# Reading a nanobody interface on a type 11 methyltransferase

The starting design is a 120-residue nanobody modelled against a type 11 methyltransferase from Actinomycetes. All structures and binding outcomes here are predictions, with no experimental measurements behind them.

Target sequence: MNEGYVEGFAQAYDRFWHPYPNKSAKALLKLVRSAAPQARRVLDVGCGTGIVAEHFLQAGFGVTGIDRSPAMLALARARLGDGPALYEADAADFTMDEQFPVVVSTYDIPNHLDDLDRVAAYLGCVYRATAPGGLFAFDIATVEGLRGMNKVQIRDTEEAILLFRGALNEAAGLGFYRISGVVQAADGRYDRFETTMTNIVVPVDRVLSLMADTGWVDSYVASPDDLLTPLPEPPEDLPHLYLVGHKQA

Starting nanobody: QVQLVESGGGLVQAGGSLRLSCAASGFTLGIELMAWYRQAPGKQRELVAAIRKDGKITYADFVKGRFTISRGNAKNTVYLQMNSLSVEDTAVYYCATVIMIFPFQAEMYWGQGTQVTVSS

The predicted pose of the binder on its target:
Amino acid sequence: MNEGYVEGFAQAYDRFWHPYPNKSAKALLKLVRSAAPQARRVLDVGCGTGIVAEHFLQAGFGVTGIDRSPAMLALARARLGDGPALYEADAADFTMDEQFPVVVSTYDIPNHLDDLDRVAAYLGCVYRATAPGGLFAFDIATVEGLRGMNKVQIRDTEEAILLFRGALNEAAGLGFYRISGVVQAADGRYDRFETTMTNIVVPVDRVLSLMADTGWVDSYVASPDDLLTPLPEPPEDLPHLYLVGHKQA
Amino acid sequence: QVQLVESGGGLVQAGGSLRLSCAASGFTLGIELMAWYRQAPGKQRELVAAIRKDGKITYADFVKGRFTISRGNAKNTVYLQMNSLSVEDTAVYYCATVIMIFPFQAEMYWGQGTQVTVSS
């Protein structure tokens, strides 16, 4: 039965590739309250639809967000209201007029960059935007997480026939995710649509090395479930990890 | 074929009112956000008001109390009722929609814009 497999694949995809942003926000707040208890401002790099930013705003933080997508920022503005400053910017090529005691970046931004040079640029841009003594927390999808998307899924309903195809070329360090198919329009006809997303493999040890080269100190890897506890070794079976770094005072 | 058609712009005296409307058609995925933006000469385009799929509404600080965004019942139609207009409201007003492309992408679509001119 294809419907059971389709739902199972979609559910697995959401767990591995689209982290639960409310859970992420709660974990990030717990980290910040413990590790930076005096911080009252946060920069959200790659803020997307503003879910994580909203949690910080509701916790009393001054929030600034950046994203390269005007469409995402429109959604974030509608969620957050006028209080937070939101800017259209490239996460790997931006400057801020101020520095922040806390910077967060979710939605595996490093995997969505073109290559590791762009990951290094991202770490550099964030470093320059981070205040002395400041804290940076971000996530990545691991190779195990990317392998979880190396499957085909079908959603076949009266309203839509959608084919989701994930493929990982481990030798090239590239993942491809394509959604295509037909969706029923209001007039009963079916319109074709398609979209493609690419990801790069970002090895954890290479990201840690890039952080050190940038100037980040006391950097560690953590489970998404507990950002305060450094993992003694990066677990190969976790699909999603956080990294935490500090800028010297 | 995605189309956004605005109407209701024009010339109005300061203190007056206009109602803008926008009909969206050709969308195959559900619309997550319908919004009004404006662009005055020499300025950047800025949000005026937005209404989310769940009905939650956001206004820019400069328009609270004077403008009202609402959604039509029958179609993907959005309205902007503009009251107590001043010369500073003179701009081209654009309808915009945002769709979420499962799982990680959003796309934004723009209308052609409608001129609002407020004379003193």

Numbering runs sequentially along each chain, without an antibody scheme. All three of the nanobody's binding loops, the CDRs, meet a target helix that carries A71, M72, A74, L75, A78 and R79. CDR3 also reaches target Y13 and the strand residues I179, F193 and T195. Each mutant is made from, and compared with, the current lead, which at first is this design.

## 1. M to E at position 108

Binder M108, in CDR3, rests against target P70, A71 and A74. Our model estimates that glutamate here greatly diminishes binding. The mutant cannot be placed reliably on the target, so its contacts are unknown. A likely cost is stripping water from a charge beside nonpolar residues that offer nothing in return.

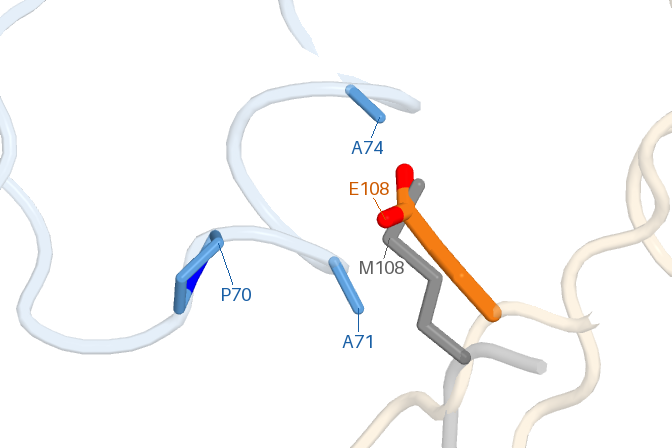
M to E at position 108, with the old side chain gray, the new one orange, and target P70, A71 and A74 blue. Dashes in these pictures mark polar contacts in a single prediction; the text counts only contacts that most of the models share.

## 2. V to A at position 98

Binder V98, also in CDR3, touches target A71 and L75. The predicted outcome with alanine is a loss of affinity. No dependable pose emerges, but removing two methyl groups plausibly loosens the fit against the helix.

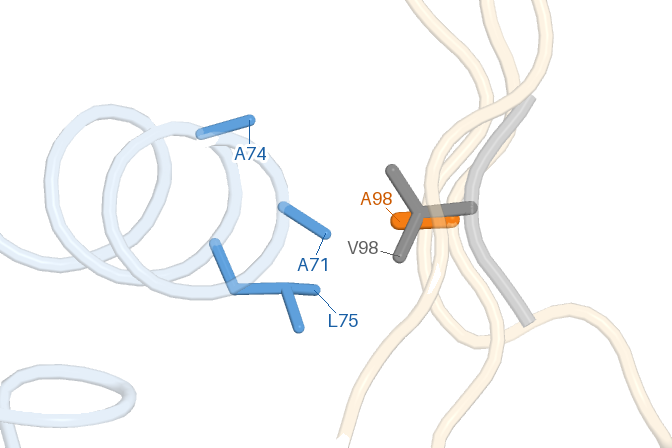
V to A at position 98, beside target A71, A74 and L75.

## 3. F to L at position 102

Binder F102 extends from CDR3 to target I179. In the model, the change to leucine seems to do little either way, and F102 stays. Leucine touches target F9, I179 and M197, while binder F104 loses target H18. A smaller hydrophobic side chain can apparently stand in for the ring.

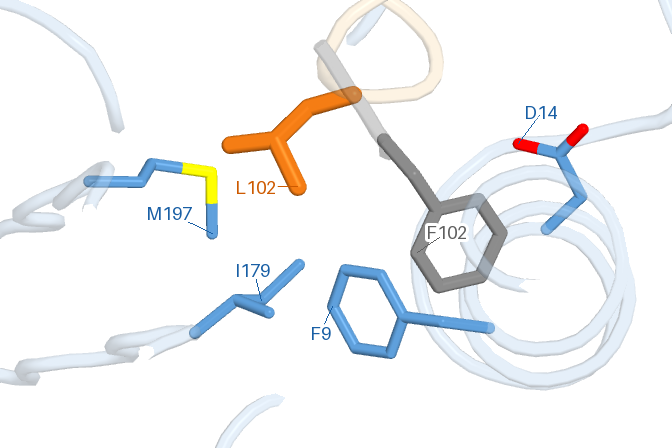
F to L at position 102, with target F9, D14, I179 and M197.

## 4. L to D at position 33

Binder L33, in CDR1, lies on target A74 and L75. Relative to the current lead, aspartate makes the predicted interaction far weaker. The mutant's placement is uncertain, but it probably both gives up hydrophobic contact and brings a charge to the helix's nonpolar face.

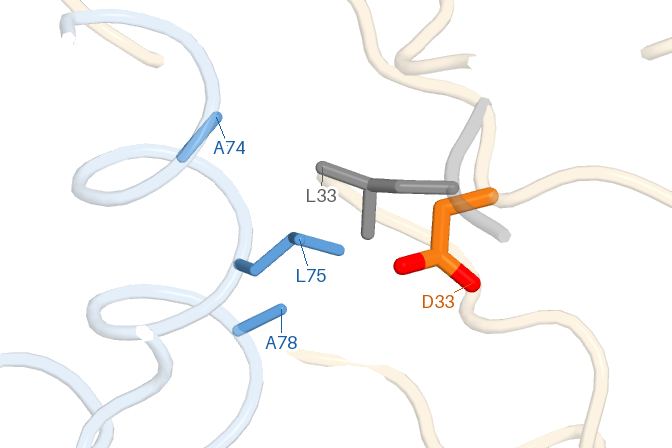
L to D at position 33, with the mutant laid onto the earlier design's pose beside target A74, L75 and A78.

## 5. F to T at position 104

Binder F104, in CDR3, contacts target W17 and H18. The computed verdict on threonine is a gain, and this mutant becomes the current lead.

T104 meets target Y107 instead. Nearby, binder F102 adds contacts with target T195 and M197, although binder R52 loses its packing against target A78. The smaller side chain may let CDR3 settle closer to the strands, so a mutation's benefit could arrive through its neighbours.

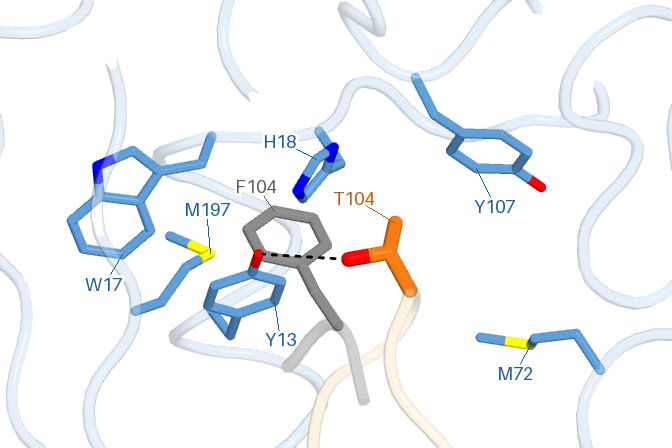
F to T at position 104, among target residues including W17, H18, Y107 and M197.

## 6. P to L at position 103

Binder P103, in CDR3, sits against target Y13. Our model estimates that leucine leaves binding about the same, so proline stays. L103 only grazes target D14 and M72. Elsewhere, binder L29 gains target V6 and binder R52 regains target A78, while binder L47 loses target R77. These shifts may cancel out.

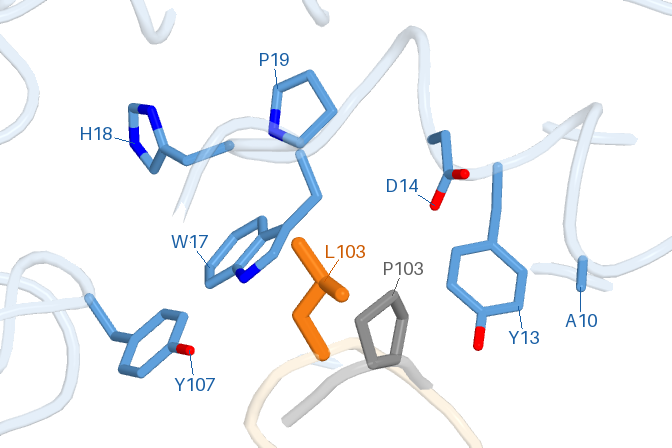
P to L at position 103, near target residues including Y13, D14 and W17.

## 7. M to L at position 108

In the current lead, binder M108 touches target A71 and A74. The predicted outcome with leucine is a gain of affinity, and the mutation is carried forward. L108 lies against target P70 and A71. That small shift does not itself explain the gain, but leucine is nonpolar and less flexible than methionine, so it may lose less freedom on binding.

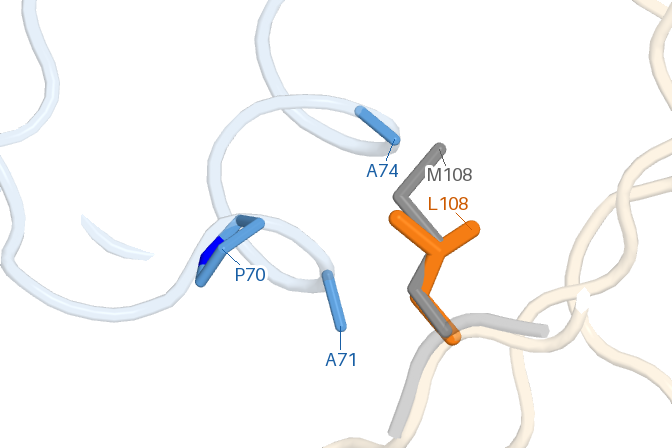
M to L at position 108, beside target P70, A71 and A74.

## 8. Q to W at position 105

Binder Q105, in CDR3, forms a hydrogen bond with target T195. The change to tryptophan seems to hurt predicted binding, and it is set aside.

W105 leans on target F193 and T195 without that bond. Binder L29 and F102 gain target E159 and F164 respectively, but binder I101 and F102 both lose target T195. The bulky ring may displace its neighbours from the strand.

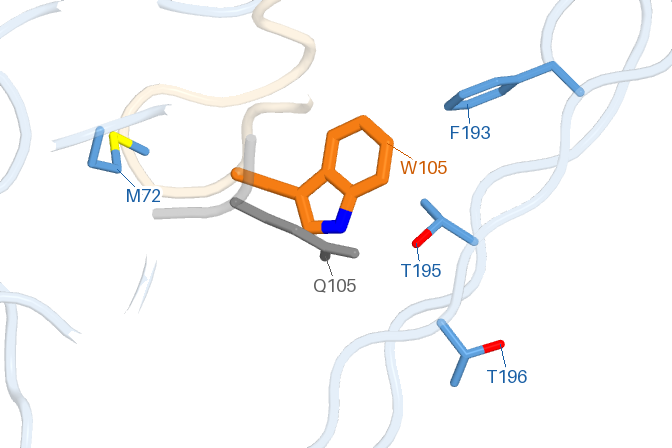
Q to W at position 105, with target M72, F193, T195 and T196.

## 9. L to Y at position 108

Binder L108 contacts target P70 and A71. Relative to the current lead, tyrosine makes the modelled interaction far weaker, and no trustworthy pose results. Together, the variants here suggest a compact nonpolar site that prefers leucine to methionine and suits neither a charge nor a large ring.

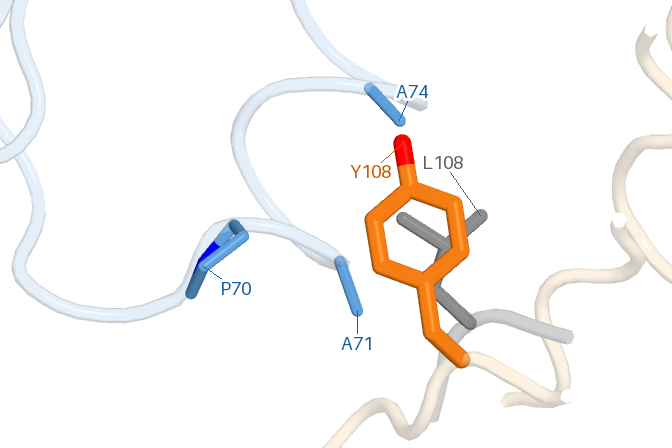
L to Y at position 108, beside target P70, A71 and A74.

## 10. L to A at position 29

Binder L29, in CDR1, touches target Y5 and F193. The computed verdict on alanine is neutral, and leucine stays. A29 just brushes target Q184. Binder G26 gains a backbone hydrogen bond with target A186, while binder E32 and I101 lose target L75 and T195 respectively. The loop may adjust enough to offset the missing bulk.

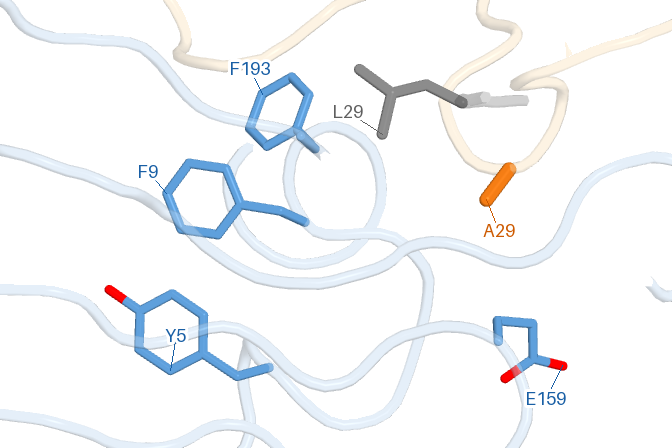
L to A at position 29, with target Y5, F9, E159 and F193.

## 11. P to V at position 103

Binder P103 still rests on target Y13. Our model estimates that valine does not appreciably change binding, so the current lead stands. V103 keeps target Y13 and adds D14 and W17, but binder I101 and F102 lose target T195 and Y177 respectively. Local gains appear to be balanced by losses next door.

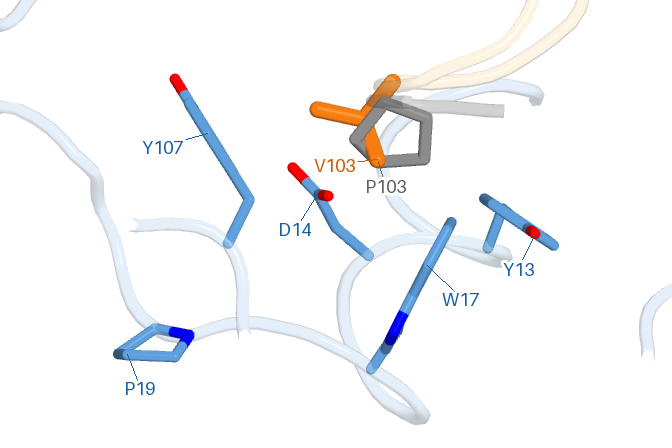
P to V at position 103, near target Y13, D14, W17, P19 and Y107.

## 12. V to L at position 98

Binder V98 remains against target A71 and L75. The predicted outcome with leucine is a large loss of affinity. There is no reliable pose to inspect, but since alanine also fares worse, the space probably fits valine closely, with alanine underfilling it and leucine crowding it.

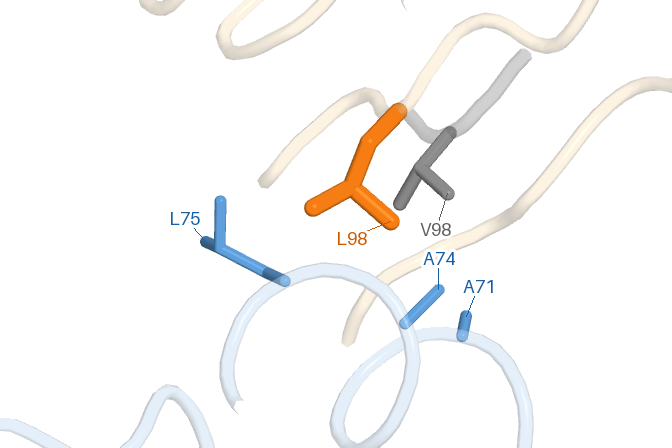
V to L at position 98, beside target A71, A74 and L75.

## 13. R to L at position 52

Binder R52, in CDR2, lies by target A78, with its positive charge close to that of target R79. In the model, the change to leucine seems to help, and this mutant becomes the current lead.

L52 nestles against both residues. Target R79 also gains a salt bridge with binder D54 and contact with binder K56. Binder L47, D61 and L108 lose their packing against target R77, D82 and P70 respectively. Removing the repulsion probably lets CDR2 close around R79, outweighing those losses.

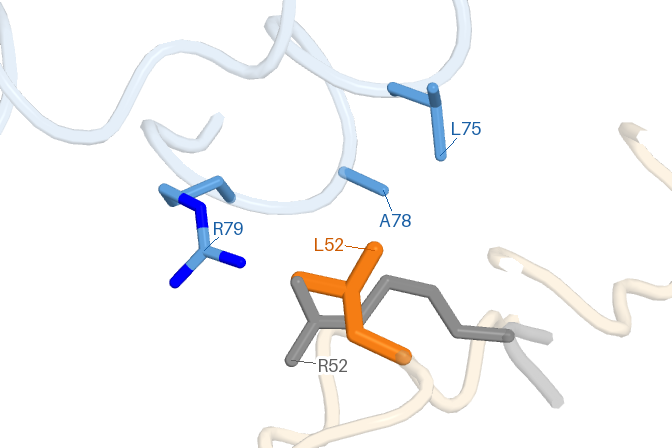
R to L at position 52, with target L75, A78 and R79.

## 14. D to L at position 54

Binder D54, in CDR2, makes that salt bridge with target R79. Relative to the current lead, leucine makes the predicted interaction neither stronger nor weaker, so aspartate stays. L54 finds no consistent partner on the target. The bridge may contribute little, as is common when water competes for both charges.

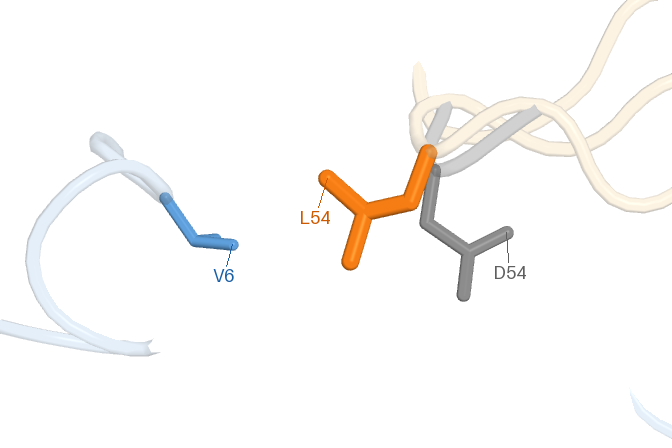
D to L at position 54, with the old binder laid onto the new pose and target V6 drawn.

## The final design

The best design combines F to T at position 104, M to L at position 108 and R to L at position 52.

Final nanobody: QVQLVESGGGLVQAGGSLRLSCAASGFTLGIELMAWYRQAPGKQRELVAAILKDGKITYADFVKGRFTISRGNAKNTVYLQMNSLSVEDTAVYYCATVIMIFPTQAELYWGQGTQVTVSS

Its predicted binding is far better than that of the starting design, and its interface is modelled with moderate confidence. In this model, binder T104 touches target H112, binder K56 forms a salt bridge with target E54, and binder Q105 no longer shows its hydrogen bond.

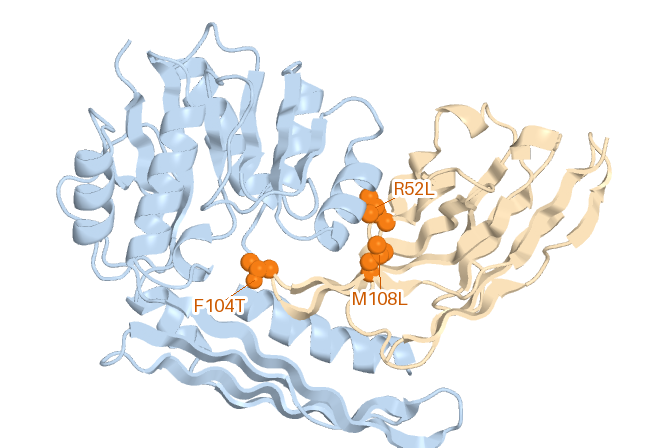
The final complex, with the target pale blue, the binder pale orange and the side chains that differ from the start as orange spheres.

## What this target wants from a binder

The predictions favor closely fitted nonpolar side chains against target A71, A74 and L75: leucine at binder positions 33 and 108, and valine at 98. Farther along the helix, beside target R79, they favor leucine over arginine at binder position 52.

In CDR3, they favor threonine over phenylalanine at 104 and accept either phenylalanine or leucine at 102, facing the target's strands. Binder positions 29, 54 and 103 tolerate the replacements tried.

The choices to avoid, according to the predictions, are negative charge at binder position 33 or 108, a smaller or larger side chain at 98, a bulky ring at 105 or 108, and positive charge at 52.